A phenylalanine sits on a strand of the ester cyclase from Streptomyces albus, in a site built from both strands and helices. This enzyme is our target, and the binder is a nanobody of 113 residues.

Target sequence: MNDRRFSDLDESVQDELTYNDKVLTRQEYADMIAADIKAVPDLRFDAHLLLTDDDIVACRLWFDCTPTGTLFGQTPTGRRISFGEHVFYRFRAGRIAQVWSLIDRDAVATQLTG

Starting nanobody: QVQLQESGGGLVQAGGSLRLSCAASGNIASNFEMGWYRQAPGKEREFVAAIRLGIYTNYADSVKGRFTISRDNAKNTVYLQMNSLKPEDTAVYYCASNLGKYWGQGTQVTVSS

Predicted complex (target, then binder):
Amino acid sequence: MNDRRFSDLDESVQDELTYNDKVLTRQEYADMIAADIKAVPDLRFDAHLLLTDDDIVACRLWFDCTPTGTLFGQTPTGRRISFGEHVFYRFRAGRIAQVWSLIDRDAVATQLTG
Amino acid sequence: QVQLQESGGGLVQAGGSLRLSCAASGNIASNFEMGWYRQAPGKEREFVAAIRLGIYTNYADSVKGRFTISRDNAKNTVYLQMNSLKPEDTAVYYCASNLGKYWGQGTQVTVSS
Repeated sequence: MNDRRFSDLDESVQDELTYNDKVLTRQEYADMIAADIKAVPDLRFDAHLLLTDDDIVACRLWFDCTPTGTLFGQTPTGRRISFGEHVFYRFRAGRIAQVWSLIDRDAVATQLTG
Repeated sequence: QVQLQESGGGLVQAGGSLRLSCAASGNIASNFEMGWYRQAPGKEREFVAAIRLGIYTNYADSVKGRFTISRDNAKNTVYLQMNSLKPEDTAVYYCASNLGKYWGQGTQVTVSS
């Protein structure tokens, strides 16, 4: 069983951050992550590539799950899917200040639609 | 360069607890992902737990519910709280960062029955 923890968000994320150029509060960011967890309770997270330079992190994340709720606009079908996310983080004063996330939504849609 | 220093290993009876610590050099971005692996004699090194800045934690099935990974960003230190220890947990525990690009020297954990 894969678990996600929010226990250190106050220490890990700025009070406000940009997510794909949109300003979010820390709580809005946490709520977004929590909604994803609810839709895919068996979600497995894996980092396939992680590069760092100064205050920037770039990584490729790999997800494997069987969605039970709507995920990225797609209705669950009972099928197991896998997909990637490419994400950049920029830090300020030791906390996440910017996130640029690109999820392979076409892979999700293809695996879930018939 | 990231340097990792583990501490907190030792001998404990089955059912007991230990807390491992891993102090890391570098900044928070260079230690975005940190984790613990272990290697028992005659076995390959296996994943135990990982943390990505407190946003995401992941555990091996064999330790879920018994081990907790956490991070103190101010000290750039990651902890592994190990409860309900079993003889099967006996191993050298290694701290790692950046998906195993950097490794500590290891700390011995021995659980007697």

The structures here are computed rather than measured, so every effect on binding is a prediction. Numbering is sequential along each chain, with no antibody scheme. Every swap is in the binder, and each mutant is compared with the baseline, the best design so far.

## Mutant 1: Position 56

Q: The binder's Tyr56, in CDR2, rests against the target's Arg4 and Phe45. What does Tyr56Met do?

A: The two designs are about level by the score, and tyrosine stays. Methionine keeps Phe45 and loses Arg4, which suggests that the Arg4 contact adds little.

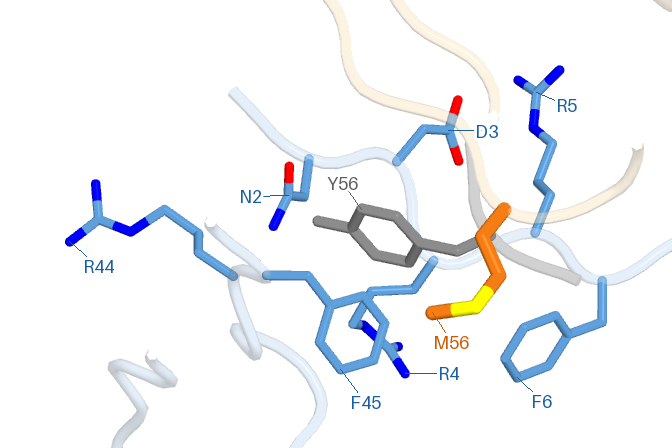
Tyr56Met near target Arg4 and Phe45, with the old side chain gray, the new one orange and target residues blue. In every panel, a dashed line is a polar contact in that particular model; the text goes by what most predictions agree on, which may be fewer bonds.

## Mutant 2: Positions 53 and 55

Q: In CDR2, Leu53 touches target Phe91 and makes a backbone hydrogen bond to target Ser12, while Ile55 meets target Leu9. How do Leu53Asn and Ile55Arg fare together?

A: The mutant underperforms in silico and is dropped. It has no reliable placement on the target. Losing hydrophobic packing is a plausible cause, but either swap could be responsible.

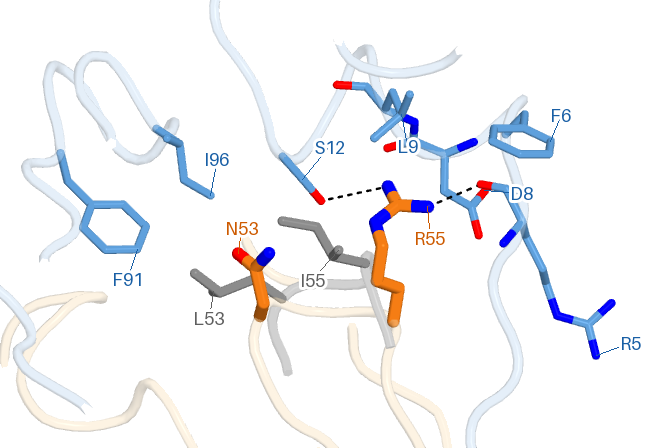
Leu53Asn and Ile55Arg with target Leu9, Ser12 and Phe91.

## Mutant 3: Position 53

Q: What if Leu53Asp alone replaces the leucine beside target Phe91 and Ser12?

A: This swap is expected to reduce affinity, so leucine remains. The backbone bond to Ser12 survives, but the Phe91 contact goes, and binder Asp72 ends up near the like charge of target Glu11. A carboxylate is probably a poor partner for the phenyl ring.

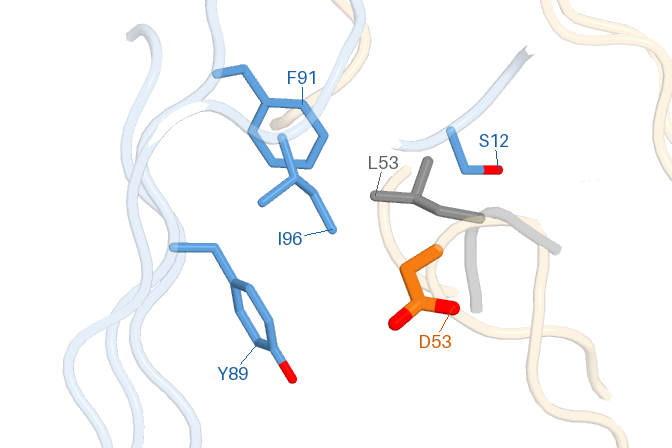
Leu53Asp among target Ser12, Tyr89, Phe91 and Ile96.

## Mutant 4: Position 55

Q: Binder Ile55 leans on target Leu9. What happens when Ile55Val trims one carbon?

A: The calculation disfavors it, and the baseline stands. Valine touches target Asp8 and Leu9, but the nanobody shifts, and its Ala29 leaves target Asp55 and Phe91. The cost may come from that wider rearrangement.

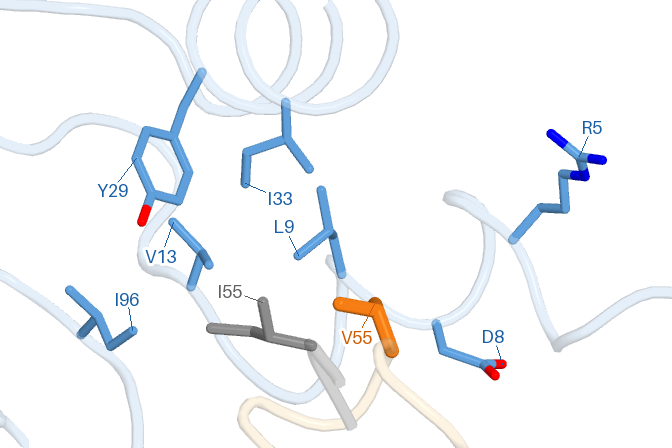
Ile55Val near target Arg5, Asp8 and Leu9.

## Mutant 5: Position 33

Q: Glu33, in CDR1, only grazes target Leu50. What comes of Glu33Leu?

A: The mutant is expected to be a stronger binder and becomes the baseline. Leucine settles against target Phe45 and Leu50, a hydrophobic patch that likely suits it better than a charge. Elsewhere, binder Asn58 gains a hydrogen bond to the backbone of Phe45.

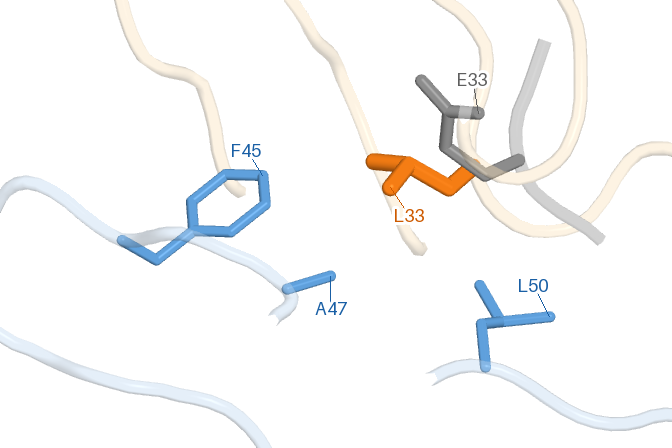
Glu33Leu beside target Phe45, Ala47 and Leu50.

## Mutant 6: Positions 32 and 58

Q: Phe32 in CDR1 contacts target Leu50, Val57, Tyr89 and Phe91, and Asn58 in CDR2 bonds to the backbone of target Phe45. What follows from Phe32Leu with Asn58Asp?

A: The pair is far inferior by the score and is discarded. Leucine retains only Val57 and Tyr89, while aspartate touches target Arg44 and Phe45 without the hydrogen bond. Either the missing ring or the missing bond could explain the drop.

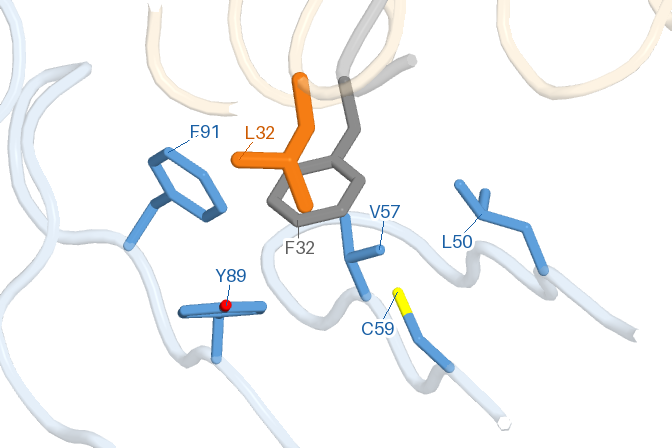
Phe32Leu among target Leu50, Val57, Tyr89 and Phe91.

## Mutant 7: Positions 51 and 52

Q: In CDR2, Ile51 has no consistent partner, while Arg52 lies on target Phe45 and hydrogen-bonds to target Tyr89. How do Ile51Leu and Arg52Tyr compare?

A: Predicted affinity is about unchanged, and neither is kept. Leucine merely brushes Phe45. Tyrosine preserves arginine's contacts and adds target Leu61, but binder Ala29 and Leu53 lose some packing, perhaps canceling the gain.

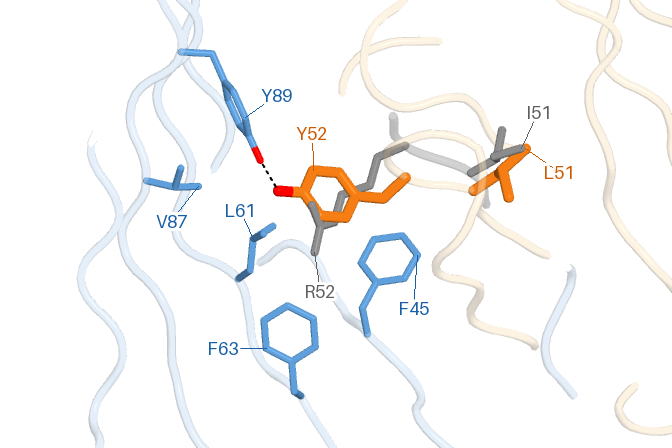
Ile51Leu and Arg52Tyr with target Phe45, Leu61 and Tyr89.

## Mutant 8: Position 98

Q: Asn98, in CDR3, sits against target Leu50. What is the effect of Asn98Pro?

A: A much weaker binder is expected, so asparagine stays. Proline still touches Leu50, but binder Leu33 loses that residue, and CDR2 loses contacts with target Tyr89 and Arg5. Proline restricts the backbone and lacks an amide hydrogen, which may disturb the neighboring loops.

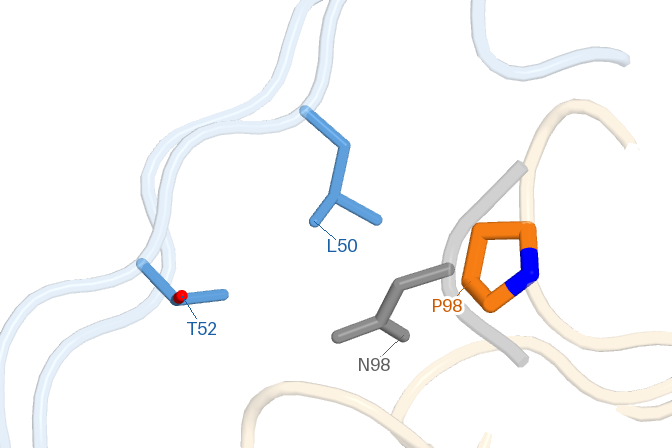
Asn98Pro next to target Leu50 and Thr52.

## Mutant 9: Positions 33 and 99

Q: Binder Leu33 covers target Phe45 and Leu50, and Leu99 in CDR3 lies along target Ala47, Leu49 and Leu50. Where do Leu33Glu and Leu99Asn lead?

A: They are disfavored by the calculation, and both leucines remain. Glutamate only skims Ala47 and Leu50, and asparagine trades its predecessor's packing for a hydrogen bond to the Ala47 backbone. Undoing Glu33Leu could account for the loss, so the effect of Leu99Asn is uncertain.

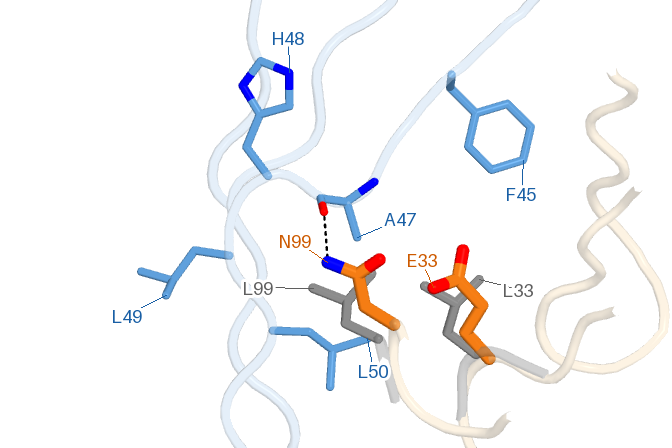
Leu33Glu and Leu99Asn along target Phe45, Ala47, Leu49 and Leu50.

## Mutant 10: Positions 32 and 58

Q: Binder Phe32 sits among target Leu50, Val57, Tyr89 and Phe91, and binder Asn58 bonds to target Phe45. What about Phe32Val with Asn58Met?

A: This mutant underperforms by a wide margin in silico and is set aside. Its modeled position is too uncertain to read contacts from. Valine is much smaller than phenylalanine and methionine lacks asparagine's amide, so either swap might be to blame.

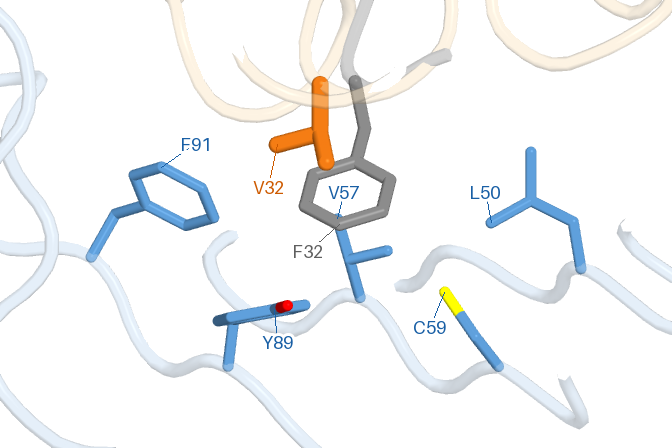
Phe32Val with target Leu50, Val57, Tyr89 and Phe91.

## Mutant 11: Position 55

Q: Binder Ile55 now touches target Arg5 and Leu9. How does Ile55Asn do?

A: The calculation has no clear preference, and isoleucine stays. Asparagine hydrogen-bonds to target Asp8, and binder Lys101 gains a bond to target Thr52. New polar contacts may offset the lost packing.

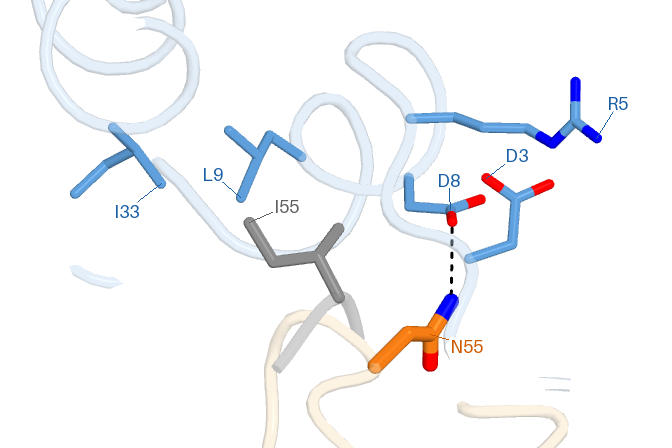
Ile55Asn near target Arg5, Asp8 and Leu9.

## Mutant 12: Positions 52 and 54

Q: In CDR2, Arg52 meets target Phe45 and bonds to target Tyr89, while Gly54 hardly reaches target Asp8. What do Arg52Leu and Gly54Leu bring?

A: Together they are expected to enhance affinity, and both enter the baseline. Leu52 contacts target Phe45 and Leu61, Leu54 rests on Asp8, and binder Tyr56 gains target Leu43 and Phe63. Fuller hydrophobic packing may outweigh the lost hydrogen bond, though neither swap is tested alone.

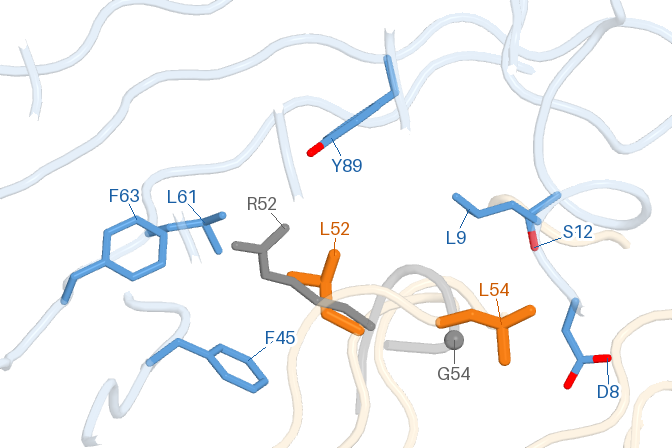
Arg52Leu and Gly54Leu with target Asp8, Phe45, Leu61 and Tyr89.

## Mutant 13: Positions 52 and 56

Q: Binder Leu52 touches target Phe45 and Leu61, and binder Tyr56 touches target Leu43, Phe45 and Phe63. What results from Leu52Asn plus Tyr56Ser?

A: It is roughly a tie in silico, so the baseline holds. Both smaller residues keep only Phe45. Binder Leu54 finds target Tyr29 and Ile96, which may compensate, but the contacts do not fully explain the tie.

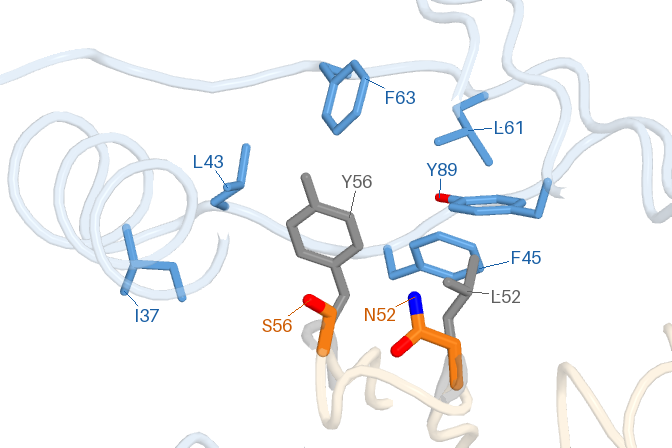
Leu52Asn and Tyr56Ser among target Leu43, Phe45, Leu61 and Phe63.

## Mutant 14: Positions 29 and 53

Q: Ala29 in CDR1 contacts target Asp55 and Phe91, and Leu53 in CDR2 contacts target Phe91 and Ile96. How do Ala29Val and Leu53Tyr turn out?

A: The mutant is superior by the score, and both swaps carry forward. Each keeps the old partners. Valine adds target Thr52 and Val57, while tyrosine touches target Ser12 and hydrogen-bonds to its backbone. The larger side chains probably fill space around Phe91, though their shares cannot be separated.

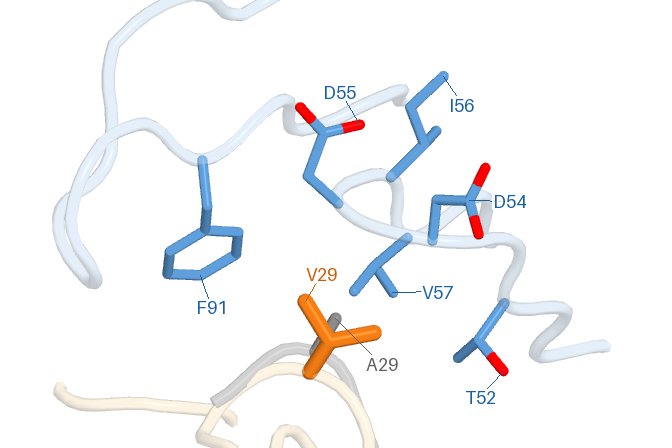
Ala29Val beside target Thr52, Asp55, Val57 and Phe91.

## Mutant 15: Position 55

Q: Binder Ile55 now lies against target Ile33 and Tyr89. What does Ile55Val do in this setting?

A: It is expected to give a weaker binder and is not kept. Valine leaves both partners for target Phe6, and binder Asn58 loses target Arg44. Valine seems to give up reach without offering the hydrogen bond that asparagine can make.

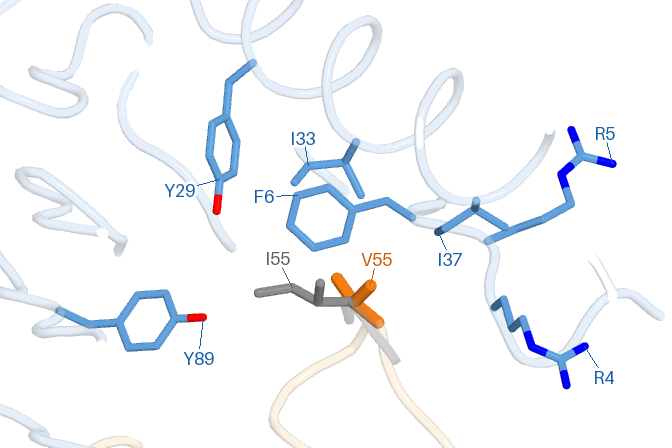
Ile55Val with target Phe6, Ile33 and Tyr89.

## Mutant 16: Positions 28 and 56

Q: Ile28 in CDR1 rests on target Phe91 and Gly94, and Tyr56 in CDR2 on target Leu43, Phe45 and Phe63. What happens with Ile28Lys and Tyr56Ile?

A: The calculation strongly disfavors the pair, and the baseline stays. Lysine finds no stable partner, isoleucine moves to target Leu61 and Tyr89, and the nanobody shifts, pulling its Val29 off target Thr52, Asp55 and Val57. Since position 56 tolerates other swaps, suspicion falls on Ile28Lys, but no mutant isolates it.

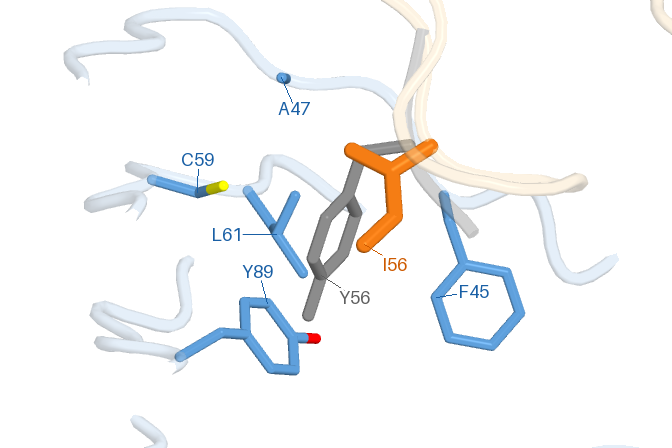
Tyr56Ile near target Phe45, Leu61 and Tyr89, with the old binder laid onto the new pose.

## What this target wants

The best design is mutant 14, which carries Ala29Val, Glu33Leu, Arg52Leu, Leu53Tyr and Gly54Leu. It far outperforms the starting nanobody in silico, and its interface is predicted with confidence.

Final sequence: QVQLQESGGGLVQAGGSLRLSCAASGNIVSNFLMGWYRQAPGKEREFVAAILYLIYTNYADSVKGRFTISRDNAKNTVYLQMNSLKPEDTAVYYCASNLGKYWGQGTQVTVSS

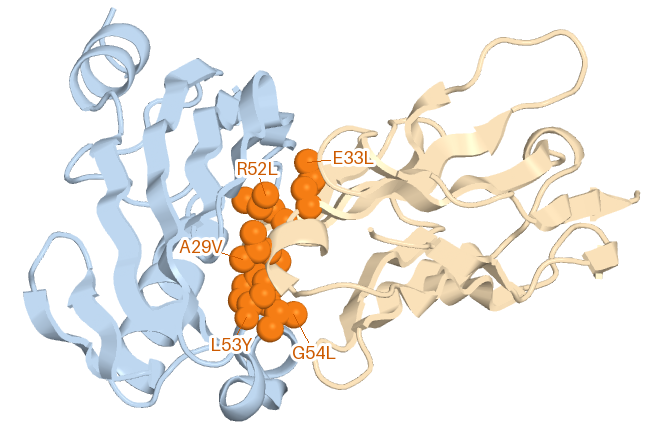
The whole final complex, with the target pale blue, the binder pale orange and the side chains that differ from the start as orange spheres.

The predictions favor hydrophobic cover over the target's strands. Around target Phe91, that means binder Ile28, Val29, Phe32 and Tyr53, with the tyrosine also offering a hydrogen bond. From target Phe45 to Leu50, it means leucines at binder positions 33, 52 and 99, plus Asn58 to bond with the backbone. Leucine over glutamate at 33 is the only gain traced to a single swap.

Parts of CDR2 are more permissive. Positions 52 and 56 accept quite different side chains in the combinations tried, and position 55 takes isoleucine or asparagine, though valine is disfavored.

The predictions argue against proline at binder position 98 and against acidic residues at 33 or 53. On the less certain evidence of paired swaps, they also discourage lysine at 28, and shrinking Phe32 while replacing Asn58.